# Side-chain replacements in a nanobody directed at acyl carrier protein

A surface that mixes exposed hydrocarbon with carboxylates poses an awkward chemical problem. A binder gains by covering the nonpolar side chains, but in doing so it risks stripping water from the charges beside them. The largely helical site examined here, on a bacterial acyl carrier protein, was such a surface. All structures and binding outcomes described below were predicted by computation, and none came from an assay.

Target sequence: MEEREIREKVARVVKEKLGVEDDKIVDSAEYVKDLGADSLALVDIAMALEDEFGVKIPDEDINKITTIGATISYIKEHLG

Starting nanobody (VHH): DVQLVESGGGLVQPGGSLRLSCAASGRTSGISFMGWFRQAPGKEREFIGAINWRGDRTYYALSEKGRFTISRDNSKNTLYLQMNSLRPEDTAVYYCAARVRLELDGRHENYWGQGTLVTVSS

The predicted pose of the binder on its target:
């Protein structure tokens, strides 16, 4: 899967779950500080990403997905 | 609107156990996840864990692994937090939260209870 496709799918999930506009979904954006998420919203996003990409995100890895960029990197590492 | 009411807090000795409850009422059909948070004096609110509304998937913050169990009773729209081996540092106000998908615009919003105080003191 191309990185561009991963980015598009992640952006769609984040926009749906947090209600943010596309221009706020940049690699450096922190879910909590910049996008208004709390930990419950992060769990919601993690589950949606599992479904979207067919990956497993263990509880201990949620702390690694703190920014949009980290999310994309995580998914790239765990596909296939 | 969703209303959340926590109960079961109180004073307990170190090593003891408590079971907290959170009753959800109102427009509960949109709830997708429920979870527990706590806030000790002078500290940021800390996530404990969550359960999806079907009850088949739970998430726990790593710091609480092994001592706390989240469960729910589908028939009563009630979320539980079983806390074992309590320590003085578990003293906090414990909050229930529900993540709800709004029908009108599809946005997801969190609803919060008023909190229940747990004090662990020797």
């Amino acid at each position: 899967m191309e990185e561009r496709e991963i980015r598009e799918k992640v952006a769609r999930v984040v926009k749906e779950k947090l209600g943010v506009e596309d221009d706020k979904i940049v690699d450096s954006a922190e879910y909590v500080k910049d996008l208004g998420a709390d930990s419950l919203a992060l769990v919601d996003i993690a589950m949606a990403l599992e479904d979207e990409f067919g990956v497993k995100i263990p509880d201990e890895d949620i702390n690694k997905i703190t920014t949009i960029g980290a999310t994309i990197s995580y998914i790239k590492e765990h596909l296939g | 609107d969703v209303q959340l009411v926590e109960s079961g807090g109180g004073l307990v000795q170190p090593g003891g156990s408590l079971r907290l409850s959170c009753a959800a009422s109102g427009r509960t059909s949109g709830i997708s996840f429920m979870g527990w948070f706590r806030q000790a004096p002078g500290k940021e609110r800390e996530f404990i864990g969550a359960i999806n509304w079907r009850g088949d998937r739970t998430y726990y913050a790593l710091s609480e692994k092994g001592r706390f169990t989240i469960s729910r009773d589908n028939s009563k729209n009630t979320l539980y937090l079983q806390m074992n081996s309590l320590r003085p540092e578990d003293t906090a106000v414990y909050y229930c939260a529900a993540r709800v998908r709004l029908e009108l615009d599809g946005r997801h919003e969190n609803y919060w209870g008023q909190g229940t105080l747990v004090t662990v003191s020797s």

Residues were numbered sequentially along each chain, without an antibody numbering scheme. In the starting model, binder F33, F37 and F47 together covered target S39, L40, V43, D44 and M47. Binder R57 and R99 formed salt bridges with target E50 and D44, respectively, while binder Y59 lay against target V43, D59 and I62. Each candidate was built from the best design so far, called the baseline, and was compared with it.

## T58N

Replacing T58 in CDR2 with asparagine was predicted to be tolerated, and the baseline was kept. The threonine had only grazed target D59, and the asparagine made no persistent contact. Exchanging small polar side chains at the margin of the interface appeared to matter little.

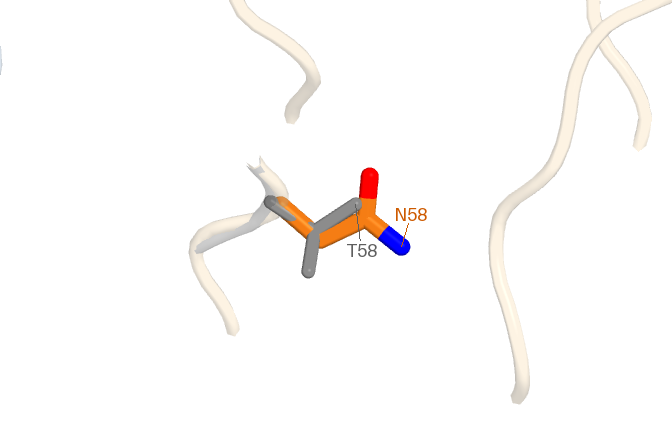
T58N, with the old binder laid onto the new pose, the old side chain gray and the new one orange; target residues, blue in the close-ups, are too distant to be drawn here. Dashes in these pictures mark polar contacts in a single prediction; only those that persist from model to model count as bonds in the text.

## Y59V

The CDR2 replacement Y59V left predicted binding essentially unchanged and was not adopted. Valine preserved the tyrosine's contacts with target V43, D59 and I62 and also met M47. A small branched hydrocarbon thus seemed able to stand in for the aromatic ring.

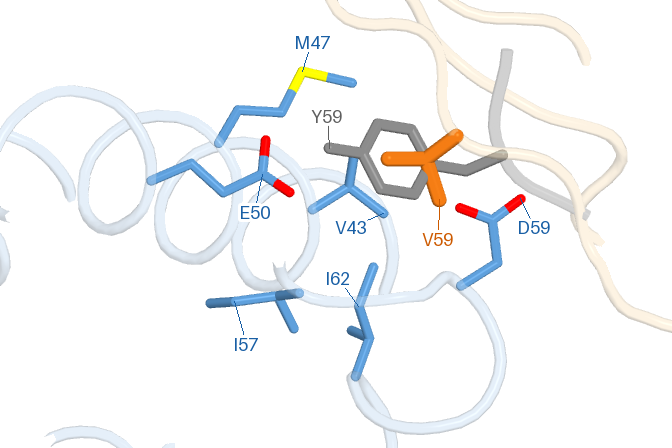
Y59V among target V43, M47, E50, I57, D59 and I62.

## Y59M

Methionine at binder position 59 was neutral in the calculation, so tyrosine remained. The flexible side chain kept target I62 but exchanged V43 and D59 for A46 and M47. Elsewhere, binder A97, N110 and W112 came to rest against target L40. These rearranged contacts brought no net advantage.

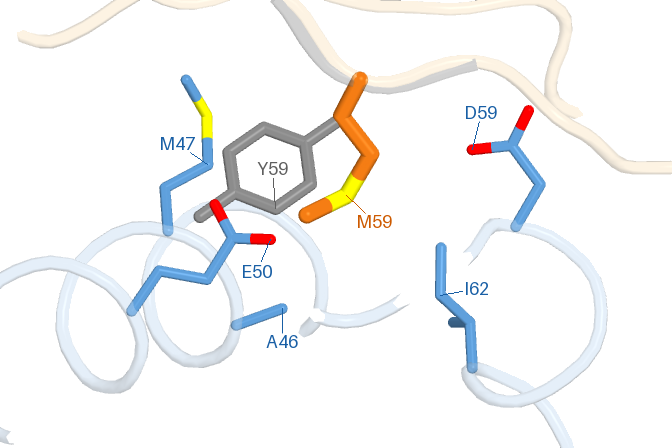
Y59M near target A46, M47, E50, D59 and I62, with the old binder laid onto the new pose.

## Y59R

Y59R was predicted to be tolerated, without displacing the baseline. Arginine lay along target M47 and I62, formed salt bridges with target E50 and D59, and hydrogen-bonded to the backbone of target I57. The cost of desolvating and ordering a long charged side chain may have offset these polar interactions.

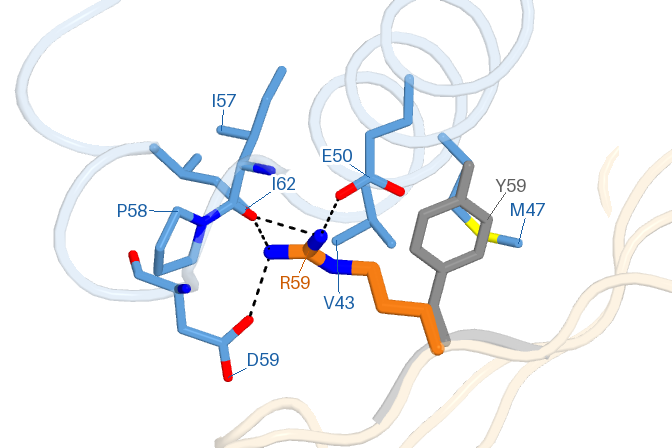
Y59R near target M47, E50, I57, D59 and I62, with the old binder laid onto the new pose.

## H108Y

In CDR3, H108Y was predicted to boost binding, and this candidate became the baseline. Histidine had made only glancing contact with target E16, K17 and D44, whereas tyrosine rested against K17 and hydrogen-bonded to it. The longer phenolic side chain probably suited lysine, which offers both a hydrocarbon stem and polar groups.

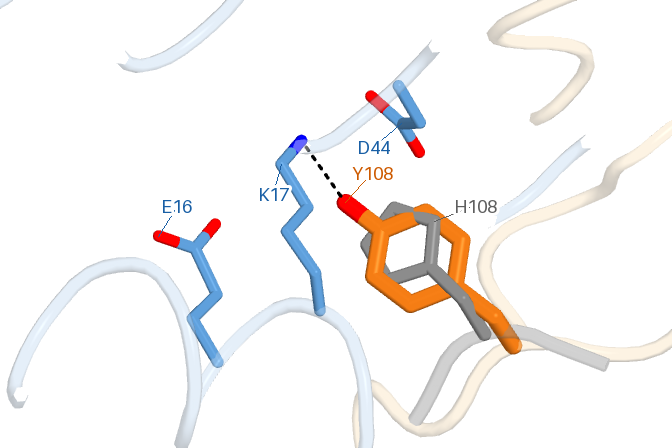
H108Y beside target E16, K17 and D44.

## A50S and Y59D

The paired CDR2 replacements A50S and Y59D were strongly disfavored by the calculation and were discarded. In the baseline, binder A50 lightly brushed target L40, while binder Y59 contacted target V43, D59 and I62 and now also hydrogen-bonded to N63. The candidate could not be placed reliably on the target, so its contacts were unknown, and this comparison alone could not divide the loss between the replacements.

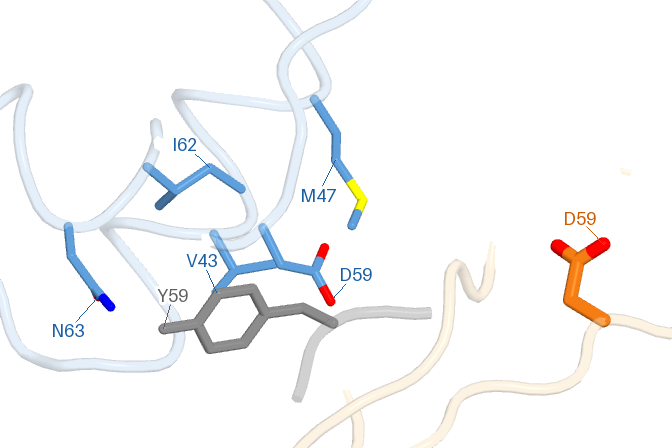
Y59D near target V43, M47, D59, I62 and N63, with the variant laid onto the earlier design's pose.

## R99E

The charge reversal R99E in CDR3 was predicted to diminish binding sharply. Arginine had lain across target L40, A41 and D44, forming a salt bridge with D44 and a hydrogen bond to the backbone of target K17. Glutamate still touched L40 and D44, but it lost both polar links and set a negative charge beside D44, probably turning attraction into repulsion. Contact with target L40 also passed from binder F47 to binder F33. Arginine was retained.

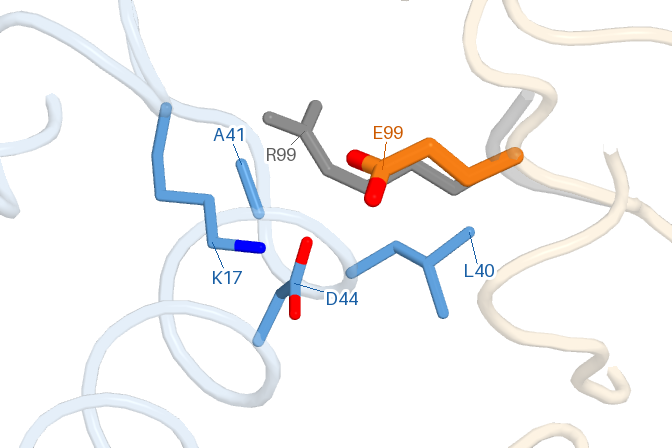
R99E beside target K17, L40, A41 and D44.

## R99Y

The R99Y candidate was a much poorer predicted binder and was set aside. Tyrosine reproduced the contacts with target L40, A41 and D44, and even the hydrogen bond to the K17 backbone. What it lacked was the salt bridge, which suggested that filling the space could not make up for leaving the charge of target D44 unpaired.

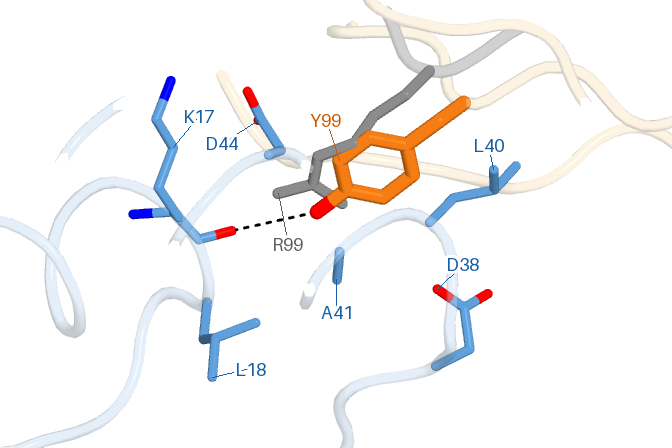
R99Y among target K17, L18, D38, L40, A41 and D44.

## A50W

The predicted effect of A50W in CDR2 was strongly negative, and alanine stayed. Its methyl group had sat at the edge of target L40, and with tryptophan no dependable binding geometry emerged. The indole may have been too bulky to let the surfaces meet, although there were no reliable contacts to confirm this.

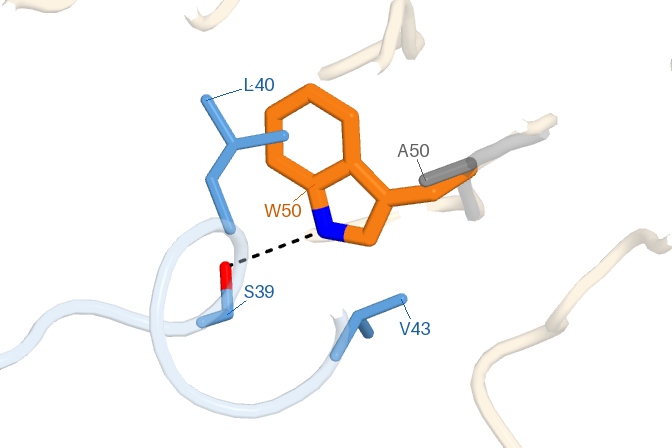
A50W near target S39, L40 and V43.

## R99L

Leucine in place of binder R99 was predicted to be damaging and was not carried forward. It maintained contact with target L40 and D44 but gave up A41, the salt bridge and the hydrogen bond to the K17 backbone. Hydrocarbon could presumably mimic the stem of arginine but not its charged tip. The contacts did not explain why the penalty was milder than for tyrosine.

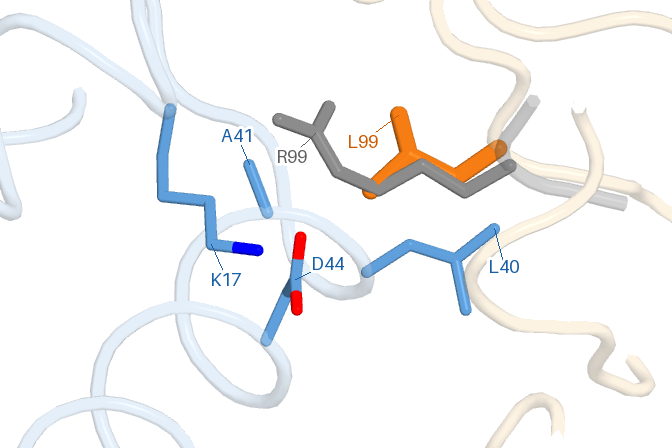
R99L beside target K17, L40, A41 and D44.

## Y59D

Made alone, Y59D was predicted to diminish binding greatly and was rejected. The aspartate touched only target V43, losing the tyrosine's contacts with target D59 and I62 and its hydrogen bond to N63. The backbone hydrogen bond from binder Y60 to target D59 also disappeared, as did the contact of binder F47 with target L40.

Because valine, methionine and arginine had been tolerated, the likely difficulty was a short anionic side chain facing a nonpolar patch bordered by acids. This replacement could by itself have accounted for the result of the earlier pair, leaving the effect of A50S unresolved.

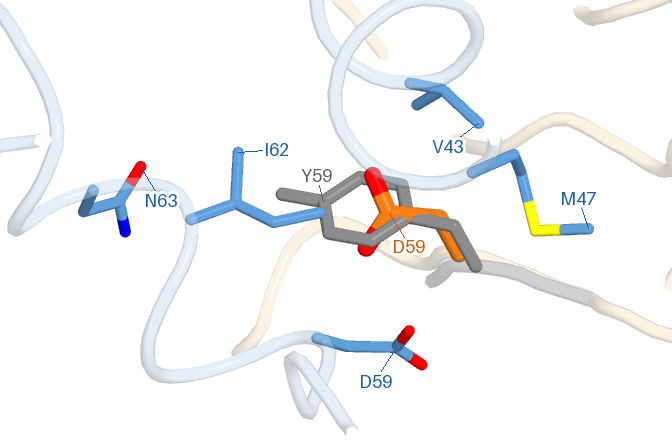
Y59D near target V43, M47, D59, I62 and N63.

## R99N

The calculation heavily disfavored R99N, and the baseline stood. No trustworthy arrangement of the complex was obtained, so new contacts could not be assigned. Asparagine, being short and neutral, was probably unable to span target D44 and the K17 backbone as arginine had.

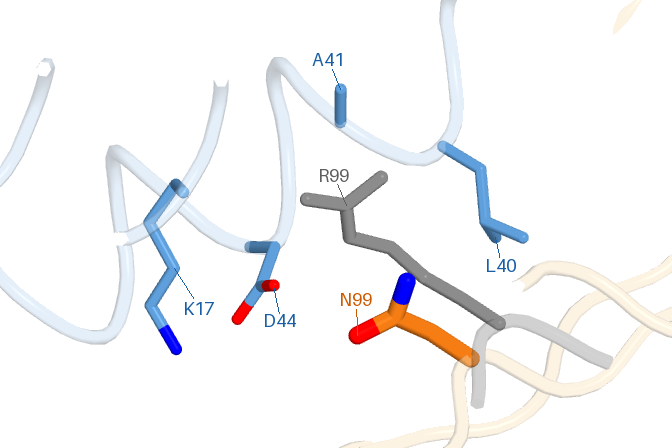
R99N near target K17, L40, A41 and D44.

## T58A and D105E

Together, T58A in CDR2 and D105E in CDR3 were predicted to be advantageous, and both entered the baseline. Alanine, like the threonine before it, only skimmed target M47 and D59, and neither acid at binder position 105 engaged the target consistently. The contacts therefore offered no explanation, and neither replacement could be credited separately.

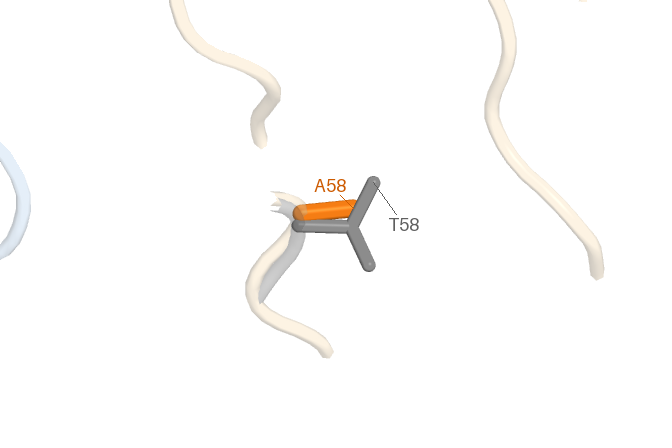
T58A, with no target residue near enough to be drawn.

## M34Y

The CDR1 replacement M34Y gave a better predicted binder and was carried forward. Methionine and tyrosine alike made only marginal contact with target L40, so direct interactions did not account for the gain. An influence on the conformation of neighboring binder residues was possible but was not demonstrated.

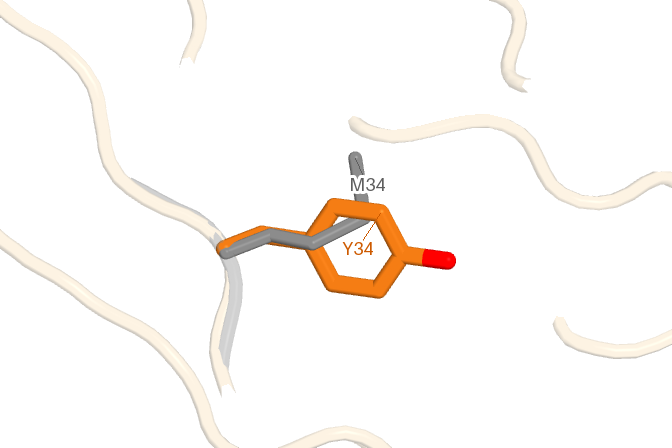
M34Y, with no target residue close enough to appear.

## F33R and R101H

Combining F33R in CDR1 with R101H in CDR3 was predicted to be severely damaging, and neither was kept. Phenylalanine had covered target V43, D44 and M47; arginine lost V43, retained the others and formed a salt bridge with D44. At binder position 101, a faint contact with target E16 vanished.

A new cation may have been poorly accommodated where binder R99 already paired with D44, but R101H could also have been responsible. In either case, an added salt bridge did not ensure a better candidate.

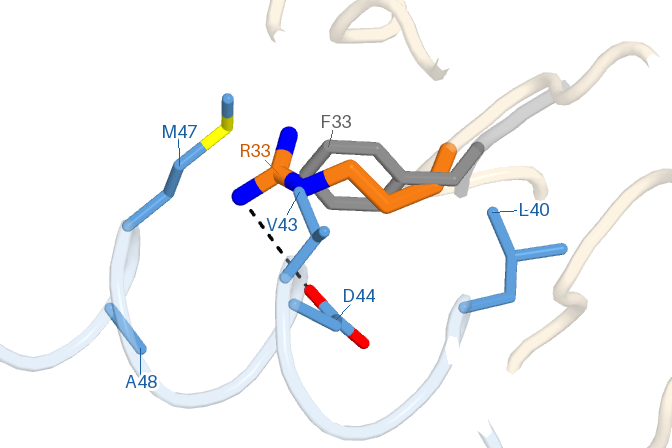
F33R among target L40, V43, D44, M47 and A48.

## Y108Q

Y108Q in CDR3 had a large negative predicted effect, so tyrosine was preserved. Glutamine still lay against target K17 but did not hydrogen-bond to it. Since histidine had also been inferior here, polar groups alone seemed insufficient. The reach and rigidity of tyrosine probably helped to position the bond.

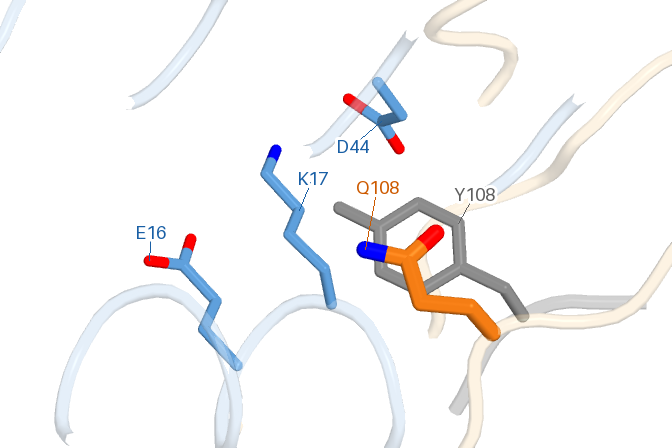
Y108Q beside target E16, K17 and D44.

## R99H

Histidine at binder position 99 produced a far poorer predicted binder and was not adopted. Contacts with target L40, A41 and D44 survived, but the salt bridge and the hydrogen bond to the K17 backbone did not. Histidine is shorter than arginine and mostly uncharged at neutral pH, consistent with a need for both length and positive charge.

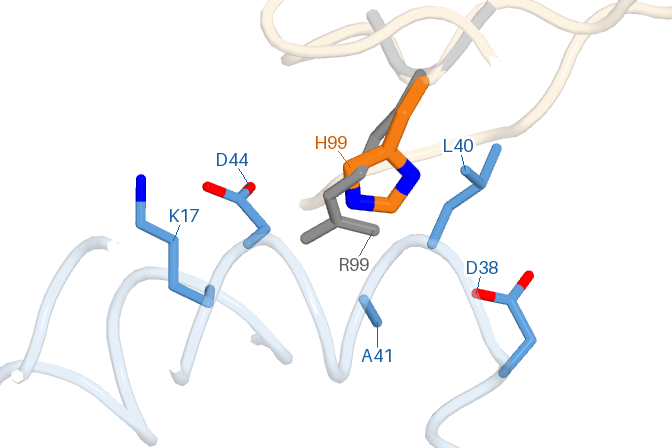
R99H among target K17, D38, L40, A41 and D44.

## F33V

F33V in CDR1 was favored by the calculation and joined the baseline. Valine gave up the ring's contacts with target V43 and M47, kept D44 and gained L40. Elsewhere, binder R54 formed a salt bridge with target D51. The smaller nonpolar side chain may have let the loops settle differently on the target, so part of the benefit could have been indirect.

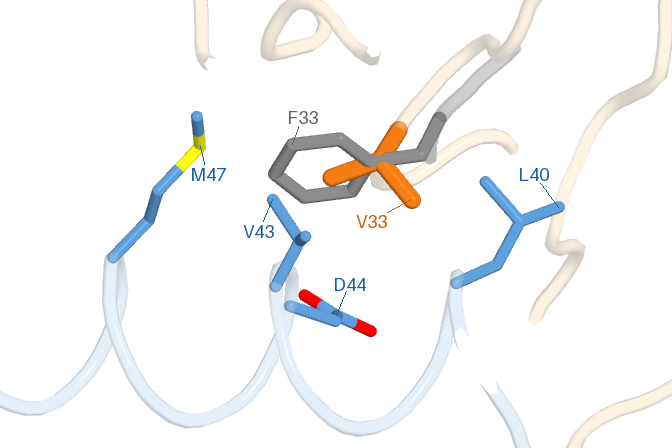
F33V beside target L40, V43, D44 and M47.

## R99Y, repeated

Applied to the updated baseline, R99Y was predicted to diminish binding, though less severely than before, and arginine remained. Tyrosine again contacted target L40, A41 and D44 and hydrogen-bonded to the K17 backbone, without an ion pair to D44. A salt bridge that the baseline had between binder R101 and target E16 was lost as well. The preference for arginine thus held in both sequence backgrounds.

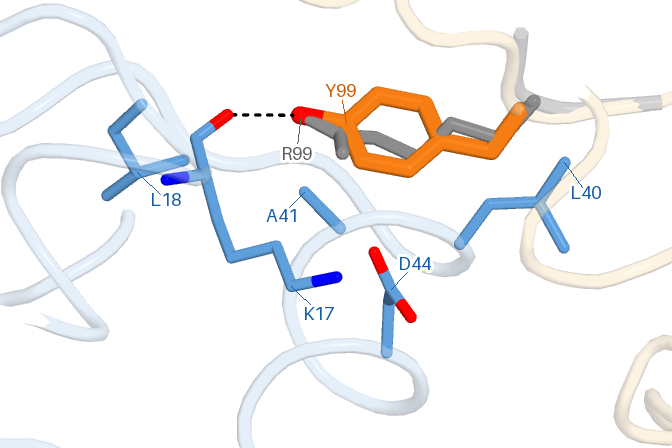
R99Y among target K17, L18, L40, A41 and D44.

## The combination of F33V, M34Y, T58A, D105E and H108Y

The best design overall carried these five replacements and was a far better predicted binder than the starting nanobody.

Final sequence: DVQLVESGGGLVQPGGSLRLSCAASGRTSGISVYGWFRQAPGKEREFIGAINWRGDRAYYALSEKGRFTISRDNSKNTLYLQMNSLRPEDTAVYYCAARVRLELEGRYENYWGQGTLVTVSS

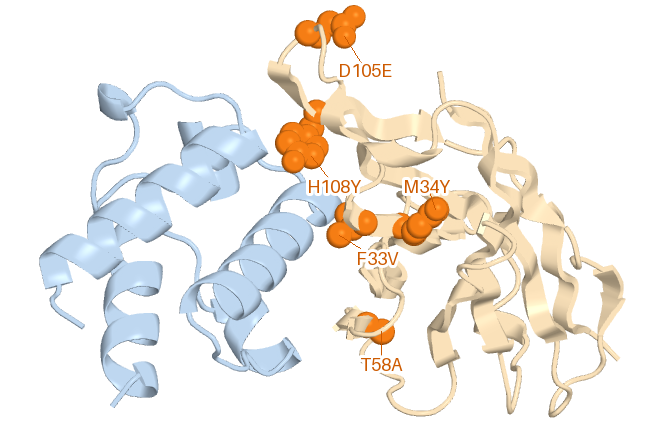
The whole final complex, with the target pale blue, the binder pale orange and the side chains that differ from the start as orange spheres.

The final interface was modelled with confidence, and it suggested that the predictions favored nonpolar coverage of target L40 and V43, surrounded by partners for the target's charges. Binder V33, F37, F47, A50 and Y59 supplied that coverage. Around it, binder R54 paired with target D51, binder R57 with target E50 and D59 despite the nearby target K56, and binder R101 with target E16. Binder S32, N110 and the Y60 backbone hydrogen-bonded to target D44, D38 and D59, respectively. None of these surrounding residues was varied alone, so their individual importance remained uncertain.

The clearest predicted preference was for arginine at binder position 99, where it linked target D44 to the K17 backbone and outperformed every alternative tried. The calculations also favored tyrosine at position 108, which in the final model engaged both E16 and K17 of the target, and valine over phenylalanine at position 33. Position 59 accepted aromatic, aliphatic and cationic side chains, all of which maintained contact with target I62. Binder Y34 and the pairing of A58 with E105 were favored for reasons that the contacts did not reveal.

The predictions argued against acidic side chains at binder positions 59 and 99, neutral substitutes for R99, tryptophan at position 50, glutamine at position 108, and the combination of F33R with R101H.